A glutamate on a helix of tetratricopeptide repeat protein 36 homolog, from Nematostella vectensis, sits where two loops of a designed nanobody meet their target. Every structure and outcome here is computed, not measured in an assay.

Target: MAASVKDRAVLDAIFNPLLPLGDCPQEIIEEELPIENTNEDDVKRAKEYEIQGVEKAEAGDFVGALDCFNKAIDVAPLRASGYNNRAQLSRLRGDNQSAMEDLNKAIELSHEHGAAAAQAYTQRGLLHRLEGNDEAASEDFQHGATLGNAFAKAMTVQLNPYAAMCNKMLAEAIGKLSGHA

Starting nanobody: QVQLQESGGGLVQPGGSLRLSCAASGFTSNNFYMNWVRQAPGEGREWVSSINAADGTTYYADSVKGRFTIARDNVKNTLYLLMDSLKSDDTAVYYCARSWGLFGGNLADYSSWGQGTQVTVSS

Here is the predicted structure of the unmutated complex.
């Protein structure tokens, strides 16, 4: 039973009164849930390939990064993180269809829980927004936010019609106030 | 190779302002995000703001939107966080960090960290 991340987020909300009400805490997720039917050595090897892939992607070596992410998936095909990394690379290269396929796989493999699911919903929300489908984007960002992704929470506020109107009214008010010395 | 150094922290009264800087070096491309992440005493790390190094798009946590501004000077390779209307719950160590993935995800997605600068908001 995988109860730890959601239960922790609820406990953090209770014990951190400075956090915004009604949502998951905005802290960075530091824990991973165990992956059934994948041995620890394969997970370690997959993590090593993922780290190497990220380093290459940050250096602009997209071909090398893709090779590393493919190897991570080959070693641990039930690990959602590899699909999230490959989807991020596909988005950077403009291959949104391949990114969508990998994100759907990551959501499935993570059983819609935990850090990997949070990231996958957040990325898919970005793809839906790029398509102009703000309803689907908002749904995905809401899922990511509930699972603890702070960027997804910020995007949920941005896409909410009432939040967008309130932000516009606030920006106008701030503009008038910045005219004061 | 990547080196990040924060500065500009200090003690300030509620309602005050500060400007944090992060001098950055060792980058070979702009295929990353620059981030501000903070950690209050006894708390986990909280994402604050990000800027996409490639296109300049900015993002803010709800708790700071409208009060904080992230900016990057590409010529000086310096990241800034302009903090206005500071409150006591903004008290934290503020870190500059580089990431590949989306902020607020896994800690491992932050590939480089600065040493942090203390911001204290108290009367």
């Amino acid at each position: 039973m995988a109860a730890s991340v959601k239960d922790r987020a609820v406990l953090d909300a209770i014990f951190n009164p400075l956090l915004p009400l009604g949502d998951c805490p905005q802290e960075i997720i530091e824990e991973e849930l165990p992956i059934e039917n994948t041995n620890e050595d394969d997970v370690k090897r997959a993590k090593e390939y993922e780290i190497q892939g990220v380093e290459k992607a940050e250096a602009g070596d997209f071909v090398g990064a893709l090779d590393c992410f493919n190897k991570a998936i080959d070693v641990a095909p039930l690990r959602a993180s590899g699909y999230n990394n490959r989807a991020q690379l596909s988005r950077l290269r403009g291959d949104n269809q391949s990114a969508m396929e990998d994100l759907n796989k990551a959501i499935e493999l993570s059983h819609e829980h935990g850090a990997a699911a949070a990231q996958a919903y957040t990325q898919r929300g970005l793809l839906h927004r790029l398509e102009g489908n703000d309803e689907a984007a908002s749904e995905d960002f809401q899922h990511g936010a509930t699972l603890g992704n702070a960027f997804a929470k910020a995007m949920t506020v941005q896409l909410n019609p009432y939040a967008a109107m309130c932000n516009k009214m606030l920006a106008e008010a701030i503009g008038k106030l910045s005219g004061h010395a | 190779q990547v080196q990040l150094q924060e500065s500009g922290g200090g003690l300030v009264q509620p309602g005050g302002s500060l400007r944090l800087s992060c001098a950055a070096s060792g980058f070979t491309s702009n295929n990353f995000y620059m981030n501000w992440v903070r950690q209050a005493p006894g708390e986990g790390r909280e994402w604050v703001s990000s800027i996409n190094a490639a296109d300049g798009t900015t993002y803010y946590a709800d708790s700071v939107k409208g009060r904080f501004t992230i900016a990057r000077d590409n010529v000086k390779n310096t990241l800034y966080l302009l903090m206005d209307s500071l409150k006591s719950d903004d008290t934290a160590v503020y870190y500059c960090a580089r990431s590949w993935g989306l902020f607020g995800g896994n800690l491992a997605d932050y590939s480089s960290w600065g040493q942090g600068t203390q911001v204290t908001v108290s009367s």

That glutamate is the target's Glu58, touched by the binder's CDR1 and CDR3 loops. Beside it, binder Trp100 occupies a largely hydrophobic pocket, while binder Trp47 and Tyr59 rest against target Phe151. Numbering is sequential along each chain, not by an antibody scheme. Each variant is made from the reference, the best design so far, and compared with it.

## G101L, N106S and A108G

Would G101L, N106S and A108G together make binding weaker or stronger? Much stronger, by prediction, and this variant becomes the reference.

In CDR3, Gly101 has no lasting contact, whereas leucine reaches target Asn85, Gln88 and Gln119. Ser106 settles against target Ile29, which asparagine only grazes, and position 108 stays free. The binder shifts, and its Asp109 loses a hydrogen bond to target Gln119. Filling space with leucine plausibly helps, though no mutation is tested alone.

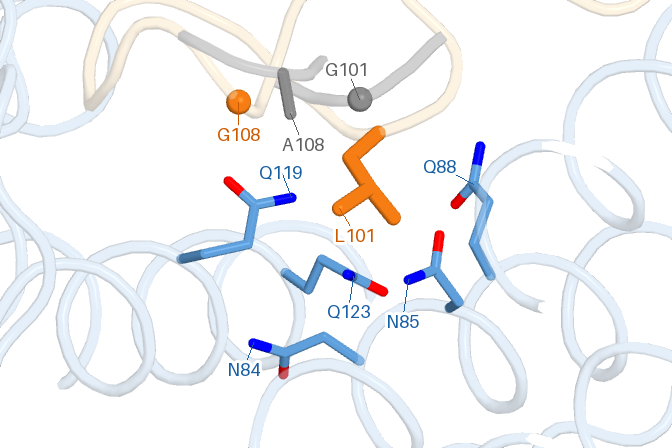
G101L and A108G near target Asn85, Gln88 and Gln119, with old side chains gray, new ones orange and target residues blue. Here and below, any dashes link polar atoms that lie close in one sampled model; the text follows the consensus of the predictions, so the two can differ.

## L102Q

Which direction does predicted binding move with L102Q? Downward.

Leu102 in CDR3 lies against target Thr122, Gln123, Leu126 and Phe151. Glutamine touches only target Gln119 and Thr122, suggesting that a polar amide is a poor partner for the hydrophobic end of this patch.

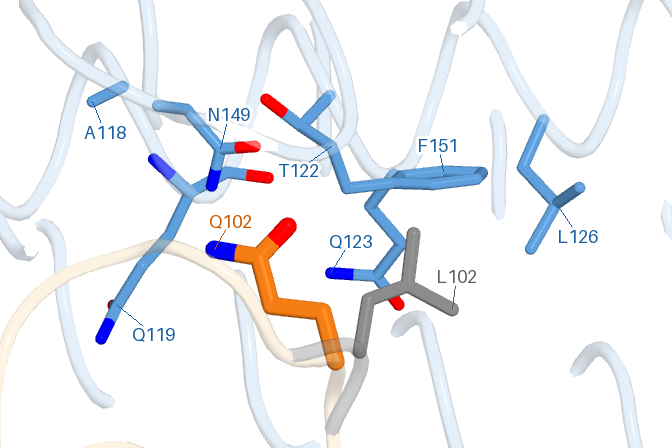
L102Q beside target Gln119, Thr122, Leu126 and Phe151.

## G105I

Does G105I raise binding? No, it is predicted to lower it.

This CDR3 position keeps its backbone hydrogen bond to target Ile29 and adds packing against target Ala115, Gly148 and Asn149. However, binder Leu101 leaves target Asn85, and Leu102 leaves target Thr122 and Gln123. The extra bulk may unseat the neighboring leucines.

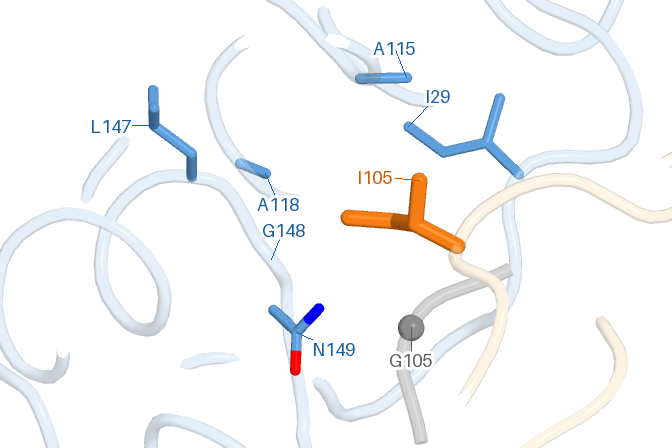
G105I among target Ile29, Ala115, Gly148 and Asn149.

## W100V, L101N and S106N

Is combining W100V, L101N and S106N a gain, a loss or neutral? A large predicted loss.

The variant cannot be placed reliably on the target. In the reference, Trp100 fills the pocket lined by target Val54, Ala57, Phe69, Leu89 and Leu92. Valine is probably too small for it, but the other mutations also replace residues that touch the target.

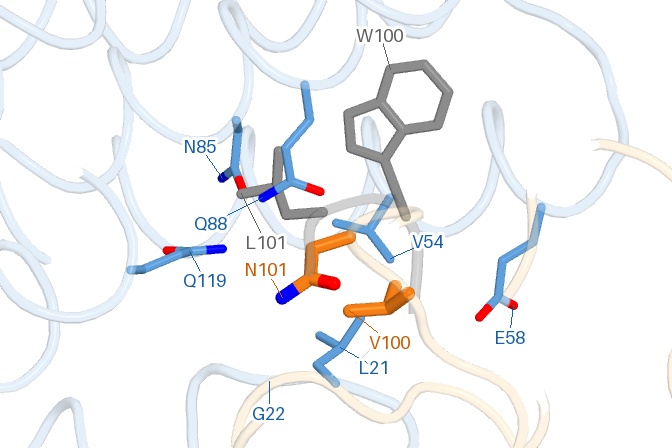
W100V and L101N with target Val54, Glu58, Asn85 and Gln88.

## N52D and A53G

Would ordering N52D with A53G give you a better binder? Yes, the prediction says, and both mutations carry forward.

In CDR2, Asn52 has no steady partner, while negatively charged aspartate forms a salt bridge with target Arg91. Position 53 makes no stable contact either way. The binder also shifts, so the gain could reflect the charge, glycine's flexibility or the new seating.

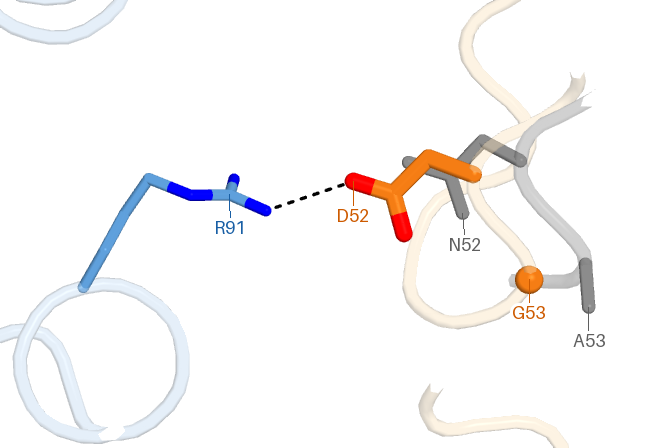
N52D and A53G near target Arg91.

## W100V and L102F

Would the W100V, L102F variant bind more weakly or more strongly? Far more weakly, as modelled.

No dependable binding arrangement emerges. The reference uses Trp100 in the pocket and Leu102 against target Phe151. Losing the tryptophan ring is again a likely cause, although phenylalanine may add its own cost.

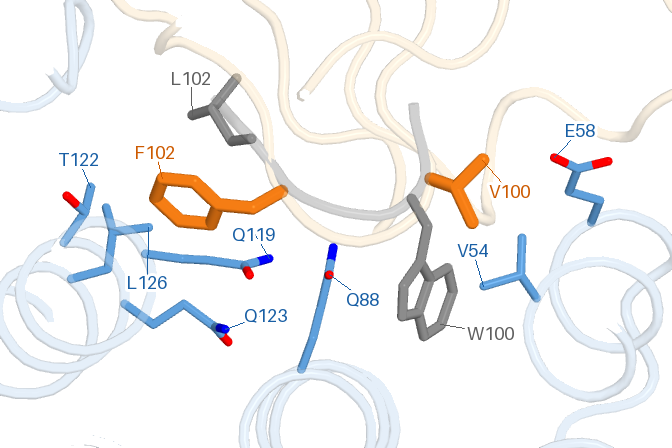
W100V and L102F with target Val54, Gln88, Thr122 and Leu126.

## N31I, W100V and S106N

Where does binding go with N31I, W100V and S106N? Sharply downward, by prediction.

In the reference, CDR1's Asn31 touches target Phe62, and Ser106 no longer has a steady partner. The variant's placement is too uncertain to read contacts from. W100V is the recurring suspect, though never isolated.

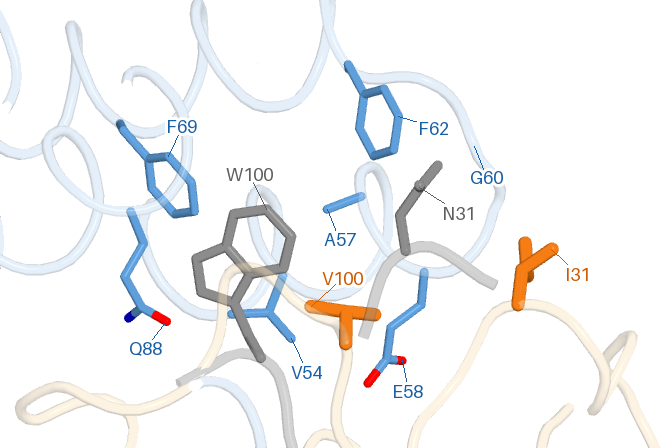
W100V and N31I with target Val54, Ala57, Phe62 and Phe69.

## D52I, G104I and G105Y

Do D52I, G104I and G105Y raise binding? They don't; computed binding falls steeply.

Ile52 gives up the salt bridge to target Arg91, Ile104 finds no partner, and Tyr105 leans on target Gly148 and Ala150. The binder moves, drawing its Asn31 off target Phe62. Bulky replacements for the CDR3 glycines may distort the loop, but the effects cannot be separated.

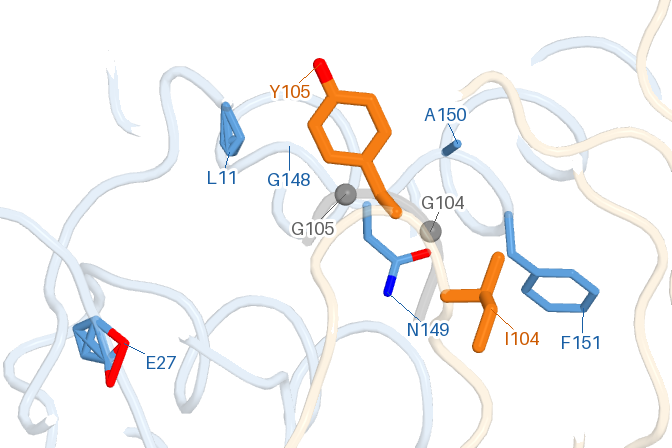
G105Y and G104I near target Gly148, Asn149 and Ala150.

## G104T

Is G104T a gain, a loss or neutral? Neutral for predicted binding, so the reference stands.

Gly104 only brushes target Asn149 and Ala150, and threonine holds no contact. Changes elsewhere may cancel out: binder Asp62, for example, trades packing against target Val157 for a salt bridge with target Lys153.

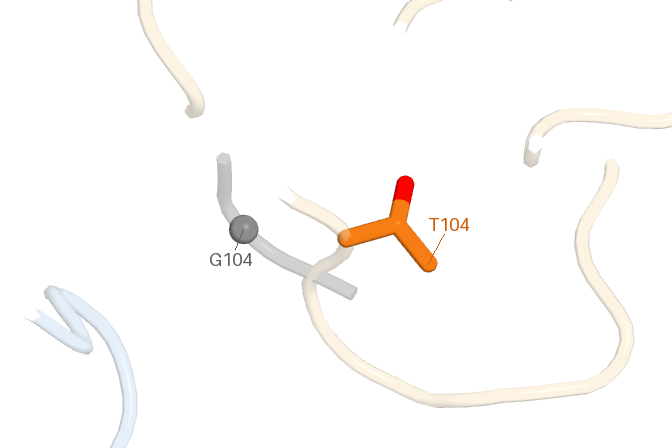
G104T, with the old binder laid onto the new pose and no target residue close enough to draw.

## S111T

Would ordering S111T get you a better binder? Yes, a better one is predicted, and it becomes the reference.

Near the end of CDR3, Ser111 skims target Glu58, while threonine has no persistent contact. The binder shifts and its Leu101 leaves target Asn84. These contacts do not explain the improvement.

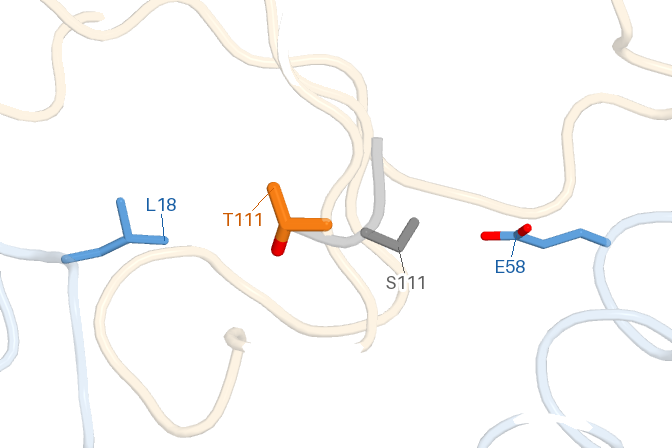
S111T with target Leu18 and Glu58.

## N31H, W100L and F103M

Would N31H, W100L and F103M weaken or strengthen binding? They are expected to weaken it greatly.

The variant finds no convincing position. In the reference, Asn31 meets target Phe62, Phe103 grazes target Asn149 and Phe151, and Trp100 fills the pocket. Leucine is hydrophobic too, but probably cannot stand in for a broad, flat ring; the other mutations may contribute.

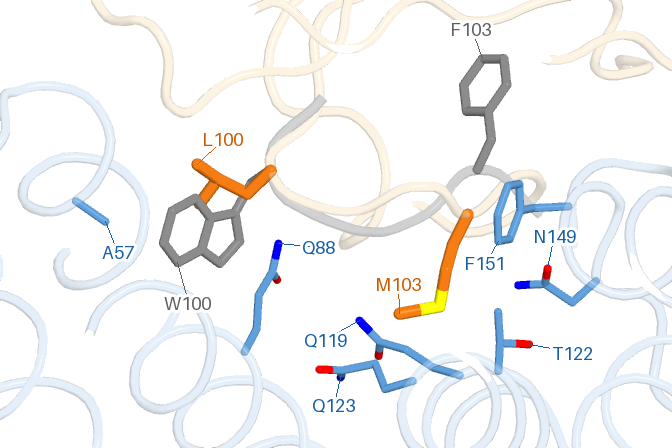
W100L and F103M with target Ala57, Gln88, Asn149 and Phe151.

## R98H

Which way does binding move with R98H? Nowhere much; the prediction stays flat, and arginine is kept.

At the base of CDR3, Arg98 packs against target Glu58 and forms a salt bridge with it. Histidine offers a hydrogen bond instead, while binder Asp62 gains one to target Gln158. These may compensate for the lost charge pair.

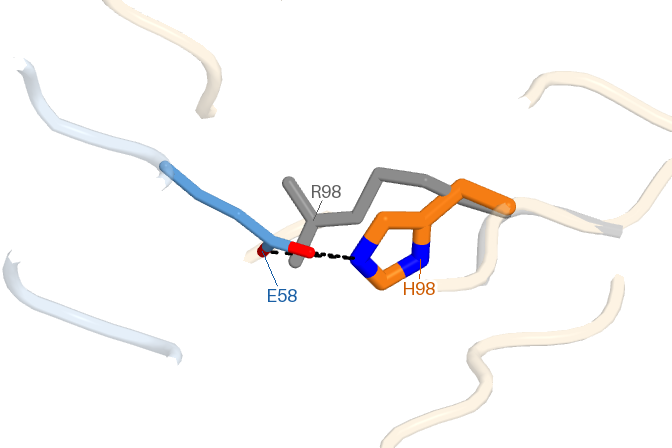
R98H beside target Glu58.

## W100L, G104H and G108V

Do W100L, G104H and G108V improve binding? No, modelled binding drops a long way.

Again there is no trustworthy pose. The two binder glycines have little or no target contact, pointing to the loss of Trp100's packing, although replacing them could also strain the loop.

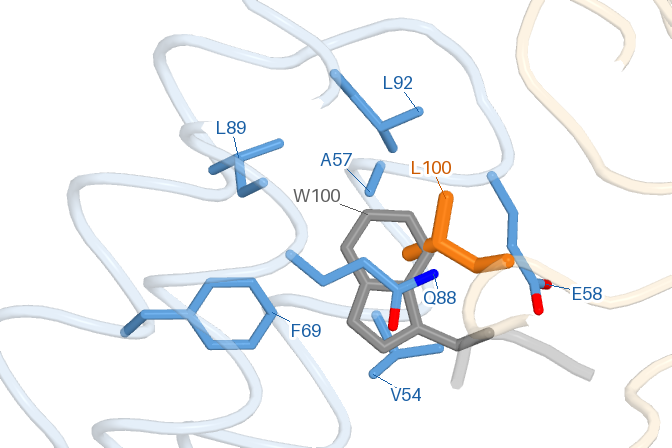
W100L amid target Val54, Ala57, Phe69, Leu89 and Leu92.

## D52S

Does D52S count as gain, loss or neutral? Neutral in the prediction, and aspartate stays.

Serine loses the salt bridge to target Arg91, and the binder resettles, exchanging contacts elsewhere. The bridge therefore looks dispensable, which cautions against crediting it for the earlier CDR2 gain.

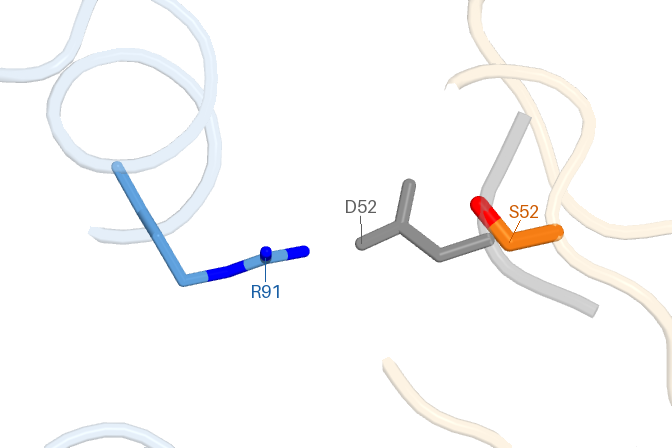
D52S near target Arg91.

## T28W

Would ordering T28W give you a better binder? Yes, slightly better by prediction, and the mutation is kept.

In CDR1, Thr28 lightly touches target Glu58 and Ala59, while tryptophan has no steady partner. The benefit may be indirect: as the binder shifts, its Phe32 meets target Val54 and its Asp62 hydrogen-bonds to target Gln158.

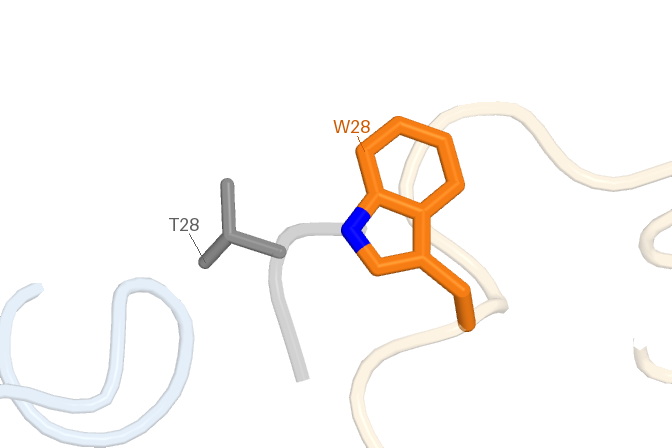
T28W, with the old binder overlaid on the new pose and no target residue near enough to show.

## What this target wants

The best design carries T28W, N52D, A53G, G101L, N106S, A108G and S111T. It is predicted to bind far better than the start, with a confidently modelled interface.

Final nanobody: QVQLQESGGGLVQPGGSLRLSCAASGFWSNNFYMNWVRQAPGEGREWVSSIDGADGTTYYADSVKGRFTIARDNVKNTLYLLMDSLKSDDTAVYYCARSWLLFGGSLGDYTSWGQGTQVTVSS

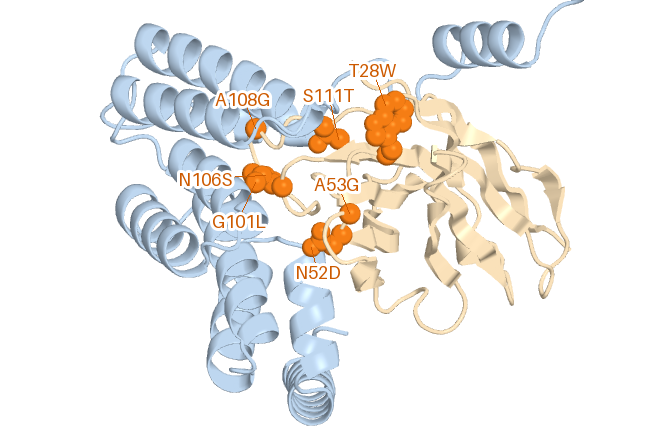
The final complex, with the target pale blue, the binder pale orange and side chains that differ from the start as orange spheres.

The predictions favor a hydrophobic stretch in CDR3. Trp100 fills the pocket formed by target Val54, Ala57, Phe69, Leu89 and Leu92; every variant replacing it fares far worse, though each carries other mutations. Leu101, part of the largest gain, lies against target Asn84, Gln88 and Gln119. Position 102 prefers leucine to polar glutamine beside target Leu126 and Phe151.

Around this core, the binder's aromatic Trp47 and Tyr59 cover the surface around target Phe151, and its Phe32 and Tyr110 meet target Val54, though none is tested by mutation. The salt bridges to target Glu58 and Arg91 appear negotiable, since polar histidine at binder position 98 or serine at 52 does about as well. Thr111 and, slightly, Trp28 are favored without steady contacts of their own.

The predictions argue against shrinking Trp100, making Leu102 polar or adding bulk at Gly105, where new contacts can come at the expense of the neighboring leucines.